Client: The target is a MerR family transcriptional regulator from Gammaproteobacteria. What kind of site does it offer a minibinder?

Target sequence: MTKQQLSGLLLDDECYLTLNELCQACMTQTEWVIELVEEGILEPAGSEVDNWRFSGPSLSRARTVHHLQHDLGVNMAGAALALDLMEEIKLMRERLSMLERHY

Starting binder: SSKEEFEKEKKELLKELKKRLKDLEKVREELKKAGDIEIPATKKGLAKMKFQQALGMKAPSVEAKAIVINILIFEVKDMIKDTKALN

A model of the two together, with the target as the first chain:
């Protein structure tokens, strides 16, 4: 039962990272990731910082913000807006693809 | 009918794409006002920056700050063109 419940988390199509694992994946420090959560850019599972679990989409969002800030110099507010627009554009591209195929 | 639904969805998608283009252009102007970016004005200029980055060359830091926003703007413009061409 207990091992199946842990496997059940993986079978729910979610891979979770701890705060430290996310920091390592983004080559950054915990303070930066905490700022992303405080700004609402990331919404981890768990009630406390030491219990936070981050999904695959959270890793993708964090990597994008890190890239925008450190490689391109976009500030946090600009990166958050760009992320929102990127996600909306992805949905619109999917809609366009459906119209192209249906036609 | 399915033709009526197709035309309705095409029209709604086009409207939303044009709104997103305006939003992206607003973000670009705000970045330019912050004084920390120069944005390539053409697809040719953007392609040159991306090619230089692919070769391991660094773009000037100001222009690099705008590269993602310009990529998104050109992407939305292309989707507007493709959506208008659907019959």
């Amino acid at each position: 039962m207990t091992k199946q419940q842990l496997s059940g988390l993986l079978l729910d199509d979610e891979c979770y990272l701890t705060l430290n694992e996310l920091c390592q994946a983004c080559m950054t420090q915990t303070e930066w990731v905490i700022e992303l959560v405080e700004e609402g850019i990331l919404e981890p599972a768990g009630s406390e910082v030491d219990n936070w679990r981050f999904s695959g989409p959270s890793l993708s969002r964090a990597r994008t913000v890190h890239h925008l800030q450190h490689d391109l110099g976009v500030n946090m507010a600009g990166a958050a807006l760009a992320l929102d627009l990127m996600e909306e554009i992805k949905l619109m591209r999917e809609r366009l693809s459906m119209l192209e195929r249906h036609y | 009918s399915s033709k009526e639904e197709f035309e309705k969805e095409k029209k709604e998608l086009l409207k939303e794409l044009k709104k997103r283009l305006k939003d992206l252009e607003k973000v670009r102007e705000e970045l330019k006002k912050a004084g920390d970016i120069e944005i390539p004005a053409t697809k040719k200029g953007l392609a040159k920056m991306k090619f230089q980055q692919a070769l391991g060359m660094k773009a000037p830091s100001v222009e690099a700050k705008a590269i993602v926003i310009n990529i998104l703007i050109f992407e939305v413009k292309d989707m507007i063109k493709d959506t208008k061409a659907l019959n």

Consultant: The site is a mostly helical stretch toward the target's C-terminus, where hydrophobic residues such as Leu85, Ile89, Met92, Leu96 and Leu99 lie among the charged Glu88, Arg93, Arg95 and Glu100. The binder faces it with helices 1 and 3. Every structure and effect here comes from computed predictions of the interface, not from measurement.

Client: What does V68Y do in the binder's helix 3?

Consultant: It is predicted to be damaging. Val68 only grazes the target's Leu68, Leu72 and Met86, and with tyrosine the binder cannot be placed reliably. There may be too little room for the ring.

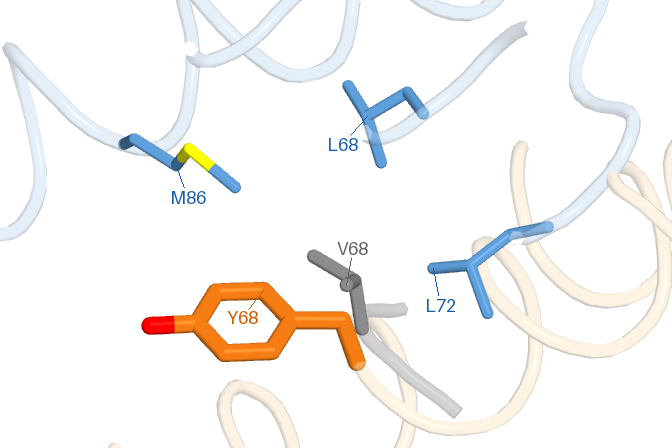
V68Y overlaid on the earlier pose, with the old side chain gray, the new one orange, and target Leu68, Leu72 and Met86 blue. Throughout, dashed lines are the polar contacts of just the one model drawn; a bond that most other predictions lack is treated as absent in the text.

Client: And K10Y with L17W, in helix 1?

Consultant: Predicted binding is far weaker. In the starting design, Lys10 brushes target Leu99 and Leu17 rests against target Met92. The variant has no dependable modelled arrangement, so crowding by the aromatic rings is only a guess.

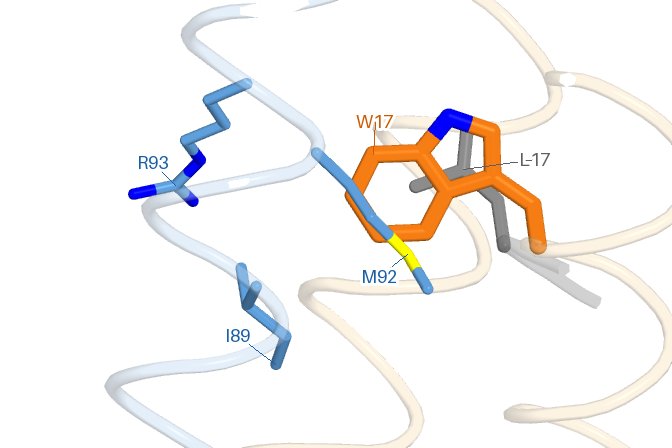
L17W with target Ile89, Met92 and Arg93.

Client: How about L13E with L72W?

Consultant: That is a large predicted loss. Leu13 in helix 1 nestles among the target's Met92, Arg95, Leu96 and Leu99, while binder Leu72 in helix 3 meets target Ile89. No convincing complex emerges afterward. Burying a charge at position 13 is probably costly, though the bulky tryptophan could also contribute.

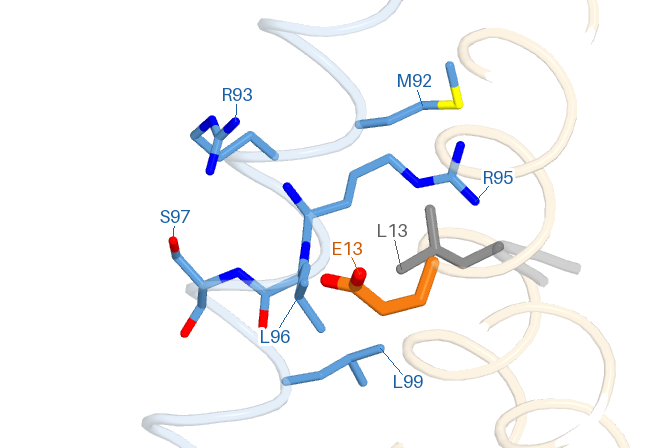
L13E overlaid on the earlier pose, with target Met92, Arg93, Arg95, Leu96, Ser97 and Leu99.

Client: What happens with E16M and L86R?

Consultant: They are predicted to be severely damaging. Glu16 in helix 1 forms a salt bridge with target Arg95, and Leu86, in the binder's closing loop, lies against target Leu99 and Glu100. The variant's placement is uncertain, but methionine cannot keep that bridge, and arginine may be a poor substitute for a hydrophobic contact.

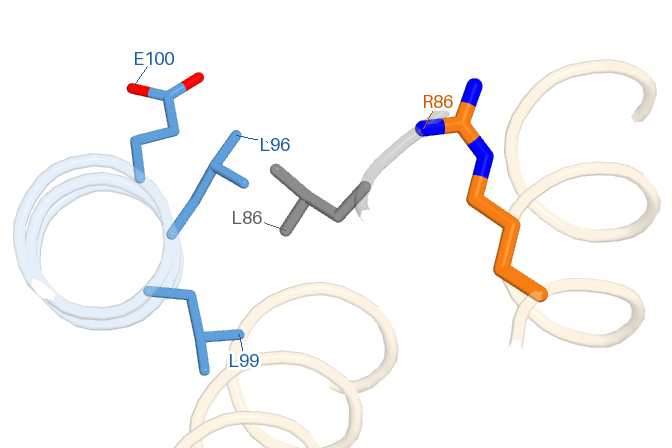
L86R overlaid on the earlier pose, with target Leu96, Leu99 and Glu100.

Client: What about E75L and M79E in helix 3?

Consultant: A large predicted loss follows. Glu75 pairs with target Arg93, and Met79 lies along target Arg93 and Leu96. The new contacts cannot be read with confidence. Moving the acid one turn along the helix plausibly sacrifices both a salt bridge and nonpolar packing.

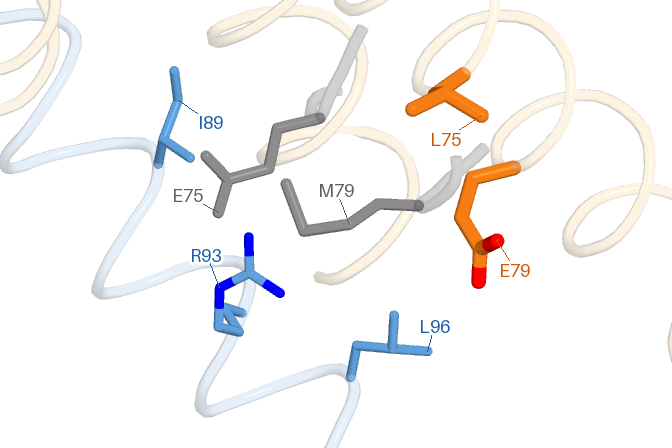
M79E and E75L overlaid on the earlier pose, with target Ile89, Arg93 and Leu96.

Client: And M79K with D82V?

Consultant: Predicted binding is much weaker. Asp82 in helix 3 sits near the like charge of target Glu100, which valine might relieve, but lysine puts a positive charge where Met79 meets target Arg93 and Leu96. That may be the greater cost, although there is no trustworthy pose to show it.

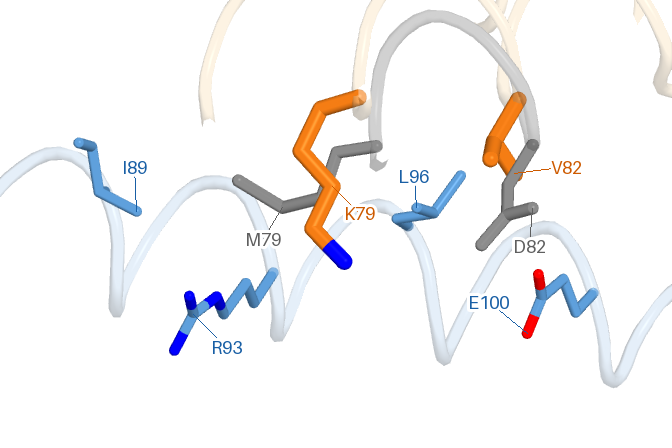
M79K and D82V with target Ile89, Arg93, Leu96 and Glu100.

Client: How does E16D with K65M fare?

Consultant: It brings a large predicted gain and becomes the best design so far. Asp16 keeps the salt bridge to target Arg95. In helix 3, Lys65 has no lasting partner, whereas Met65 settles against target Gly78, Leu81 and Ala82. Binder Ser61 also gains a hydrogen bond to the backbone of target Asn75. Small glycine and alanine residues probably leave room for a flexible hydrophobic chain, but neither replacement is assessed alone. Both carry forward.

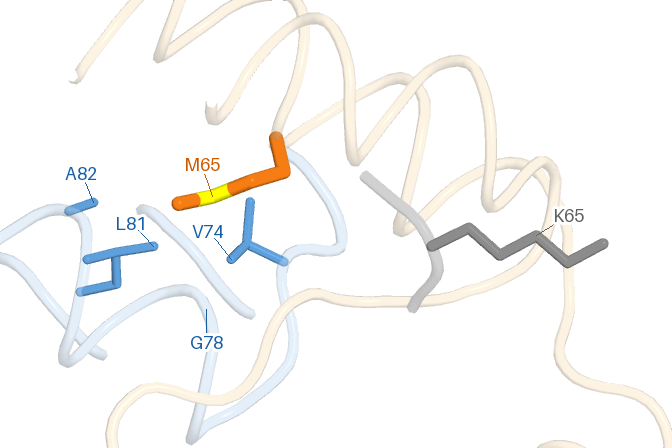
K65M with the old binder overlaid on the new pose, beside target Val74, Gly78, Leu81 and Ala82.

Client: What does S61A do on that background?

Consultant: It is predicted to be tolerated, with no real change. Alanine loses the hydrogen bond and only skims the target's loop at Gly73 and Asn75, suggesting that the bond contributes little. The best design so far keeps Ser61.

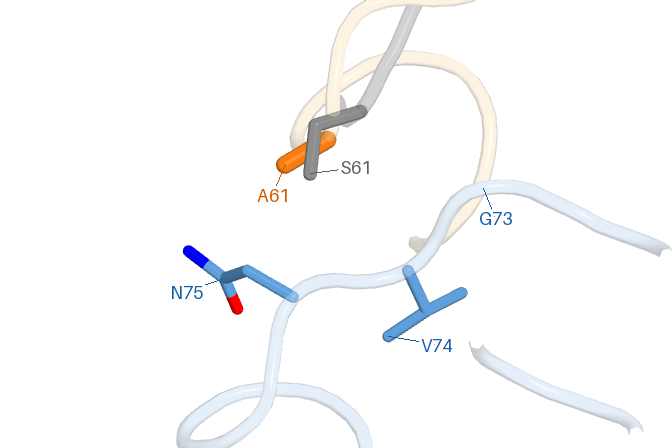
S61A with target Gly73, Val74 and Asn75.

Client: And the loop replacements I39D and L86N?

Consultant: The predicted loss is large. Binder position 39 has no consistent target contact either way. Asn86 gives up leucine's packing against target Leu99 and Glu100, merely brushing Leu96 and Glu100, and binder Glu9 loses its hold on target Arg95 and Leu99. New contacts from binder Phe6 to target His102 and binder Met79 to target Met92 do not compensate. Leu86 may anchor this end, though Asp39 could also disturb the binder's fold.

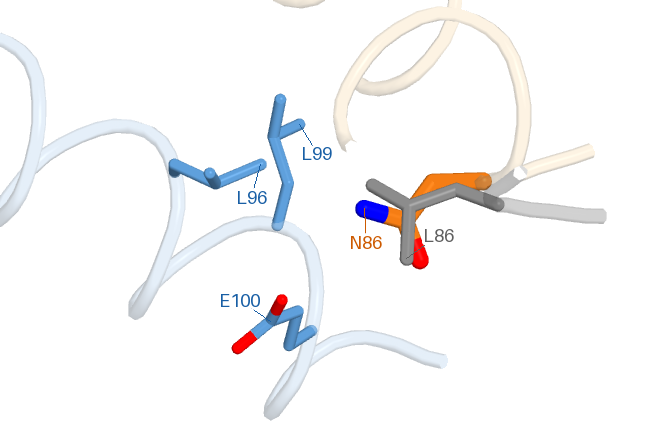
L86N with target Leu96, Leu99 and Glu100.

Client: What about E9I with D16I, in helix 1?

Consultant: Predicted binding is weaker. Both acids form salt bridges with target Arg95, and both bridges disappear. Ile9 retains the contact with target Leu99, while Ile16 hardly reaches Met92 and Arg95. Although binder Met79 picks up target Met92, this edge seems to prefer charge pairing to extra hydrophobicity.

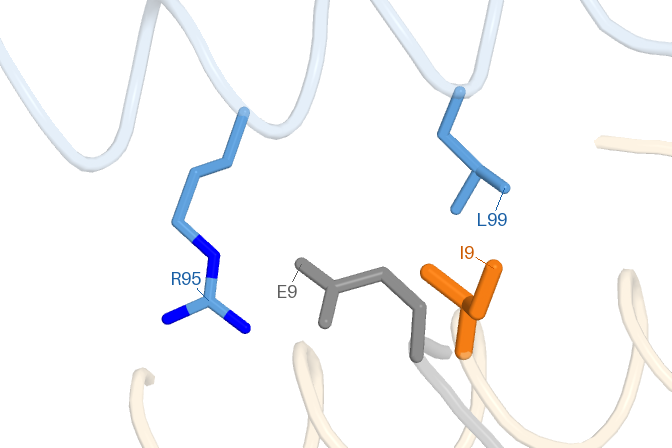
E9I with target Arg95 and Leu99.

Client: How do K10L and L17P turn out?

Consultant: They are predicted to be very damaging. Lys10 lightly touches target Leu99 and Leu17 meets target Met92, but the variant cannot be positioned with any certainty. Proline lacks the backbone hydrogen needed for helical bonding, so distortion of helix 1 is a likely cause.

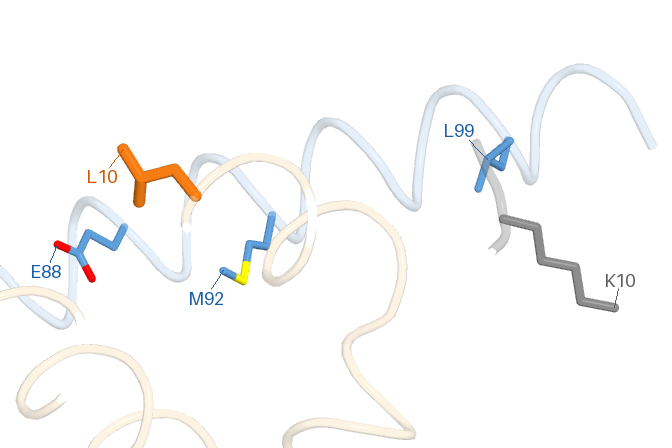
K10L overlaid on the earlier pose, with target Glu88, Met92 and Leu99.

Client: And R20T with V27I, farther along that helix?

Consultant: The pair is predicted to be advantageous, and both enter the best design so far. Thr20 exchanges arginine's salt bridge to target Glu88 for a hydrogen bond and stays against target Met92. Ile27 just reaches target Leu81 and Leu85, where valine makes no stable contact. The fit may be snugger, but these contacts do not settle which replacement helps.

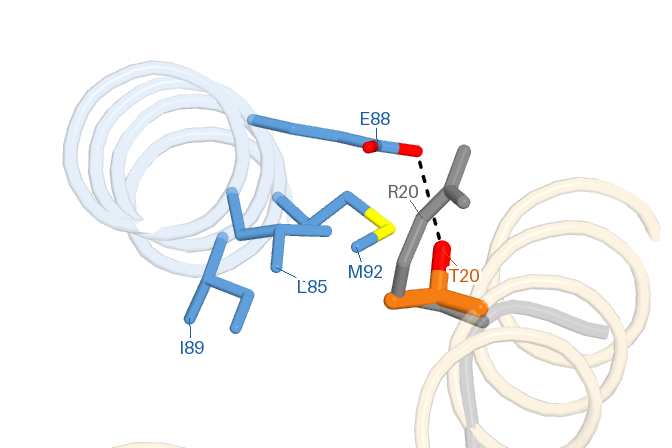
R20T with target Leu85, Glu88, Ile89 and Met92.

Client: What comes of L72A with E75L?

Consultant: Predicted binding falls sharply. Binder Leu72 now sits against target Met86 and Ile89, and alanine keeps only a faint touch on Ile89. Leu75 presses against target Ile89, where Glu75 only skims Ile89 and Arg93 in this design. That added packing apparently cannot offset a gap at position 72, the loss of the acid, or both.

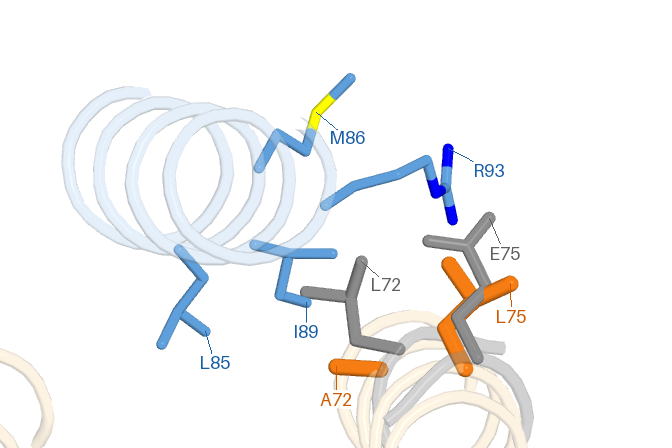
L72A and E75L with target Leu85, Met86, Ile89 and Arg93.

Client: And S2H with L72N?

Consultant: This variant is a predicted loss. Asn72 still meets target Ile89 but loses Met86, and His2, at the start of helix 1, drops serine's slight contact with target His102 and Tyr103. A polar amide probably suits the hydrophobic patch less well than leucine, though the two effects cannot be separated.

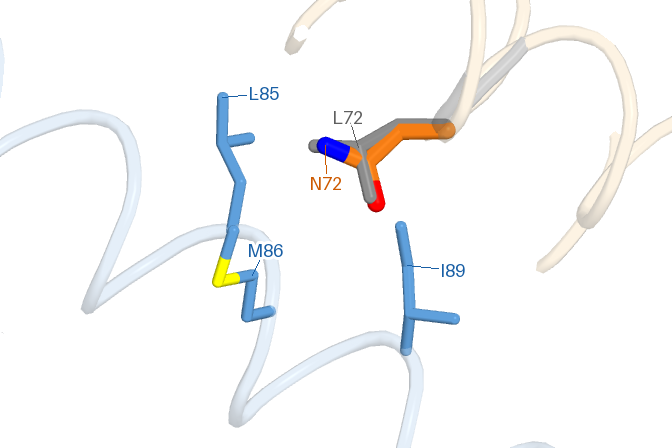
L72N with target Leu85, Met86 and Ile89.

Client: What about T20Y with M65S?

Consultant: Predicted binding weakens. Tyr20 trades threonine's hydrogen bond to target Glu88 for one to the backbone of Leu85, and spreads over target Leu85, Glu88, Ile89 and Met92. Ser65, however, only grazes target Val74 and Gly78, giving up methionine's fit against Gly78, Leu81 and Ala82. Vacating that patch may outweigh anything the tyrosine adds.

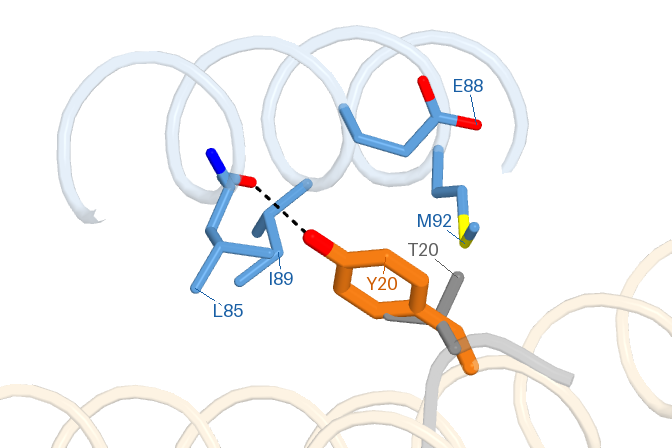
T20Y with target Leu85, Glu88, Ile89 and Met92.

Client: How does K3Q with L17Q compare?

Consultant: Predicted binding is essentially unchanged, and neither is kept. Binder position 3 has no regular partner before or after, and Gln17 lies against target Met92 as leucine does. Glutamine's methylene groups may supply all the nonpolar surface needed there.

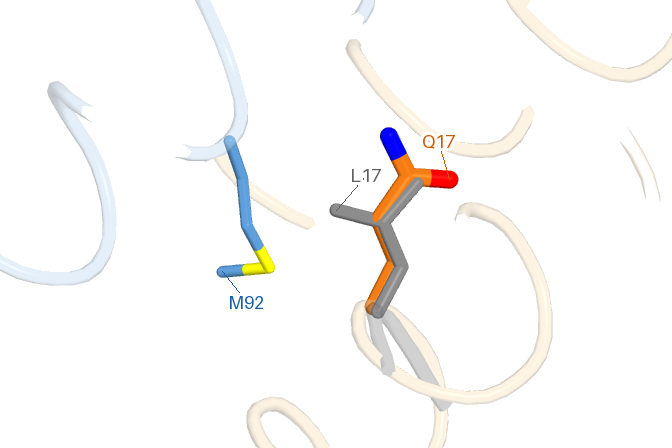
L17Q with target Met92.

Client: And I27Y alone?

Consultant: It is predicted to be tolerated, without a gain, so Ile27 stays. Tyrosine makes fuller contact with target Leu81 and Leu85, which isoleucine only brushes. More contact does not automatically mean stronger predicted binding.

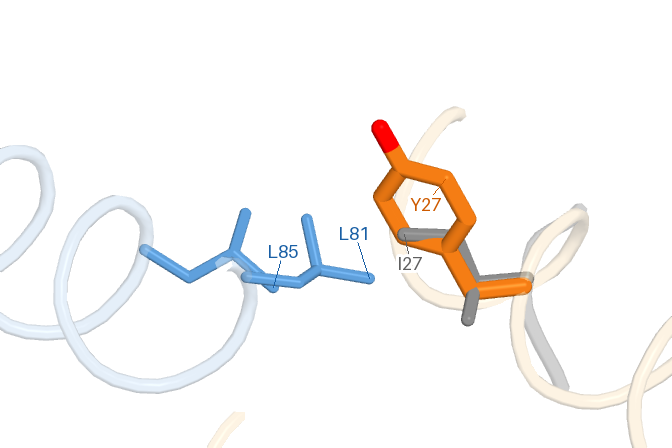
I27Y with target Leu81 and Leu85.

Client: What does I71T do in helix 3?

Consultant: It gives a predicted gain and joins the best design so far. Neither isoleucine nor threonine has a persistent target contact here, so the contacts do not explain the result.

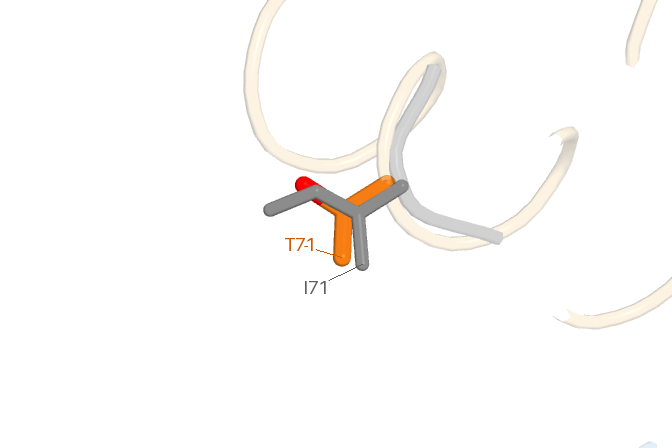
I71T, with no target residue near enough to be drawn.

Client: And I27M with A64F?

Consultant: They are predicted to be strongly damaging. Ala64 in helix 3 fits against the target's loop at Gly73 and Val74, while Phe64 meets target Leu72 and Val74. Met27 leans on target Leu85 but loses the light touch on Leu81. Elsewhere, binder Leu72 gains target Leu85, and binder Met79 loses target Met92. Since position 27 accepts tyrosine, the likelier cause is phenylalanine shifting helix 3.

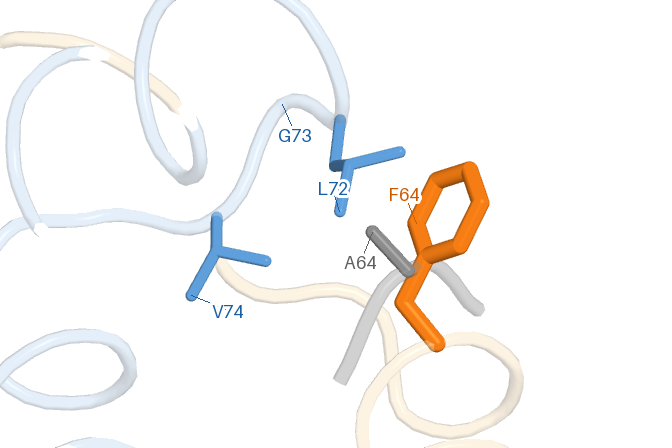
A64F with target Leu72, Gly73 and Val74.

Client: Which design is best overall?

Consultant: It is the one carrying E16D, R20T, V27I, K65M and I71T. Its predicted binding is far stronger than the starting design's, and its interface is modelled with confidence.

Final binder: SSKEEFEKEKKELLKDLKKTLKDLEKIREELKKAGDIEIPATKKGLAKMKFQQALGMKAPSVEAMAIVINTLIFEVKDMIKDTKALN

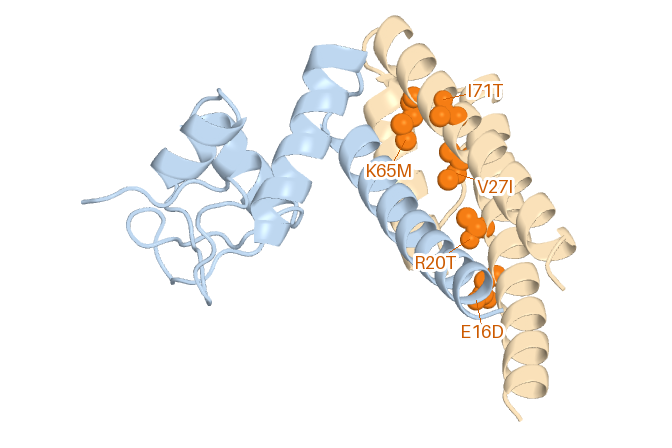
The whole final complex, with the target pale blue, the binder pale orange and the side chains that differ from the start as orange spheres.

Client: So what does this target want from a binder?

Consultant: The predictions favor hydrophobic cover along the whole site. From helix 1, Phe6 and Leu13 cover the target between Met92 and Tyr103, and Leu24 meets target Leu85. From helix 3, Met65 fits target Gly78, Leu81 and Ala82, joined by Phe51 from helix 2. Binder Leu72, Val76 and Met79 follow the target from Met86 to Leu96, and binder Leu86 closes the end at target Leu99.

Along the edges, they favor polar partners: acids at binder positions 9 and 16 for target Arg95, Glu75 for target Arg93, and Thr20 and Lys44 for target Glu88. Threonine is also favored at binder position 71, for no evident reason, while Gln17, Tyr27 and Ala61 are acceptable alternatives.

They argue against charge at binder positions 13 and 79, polar residues at 86, small or polar ones at 65 and 72, aromatic bulk at 64 and 68, and proline within helix 1. Most of those cautions come from paired replacements, so the blame on any one position remains an inference.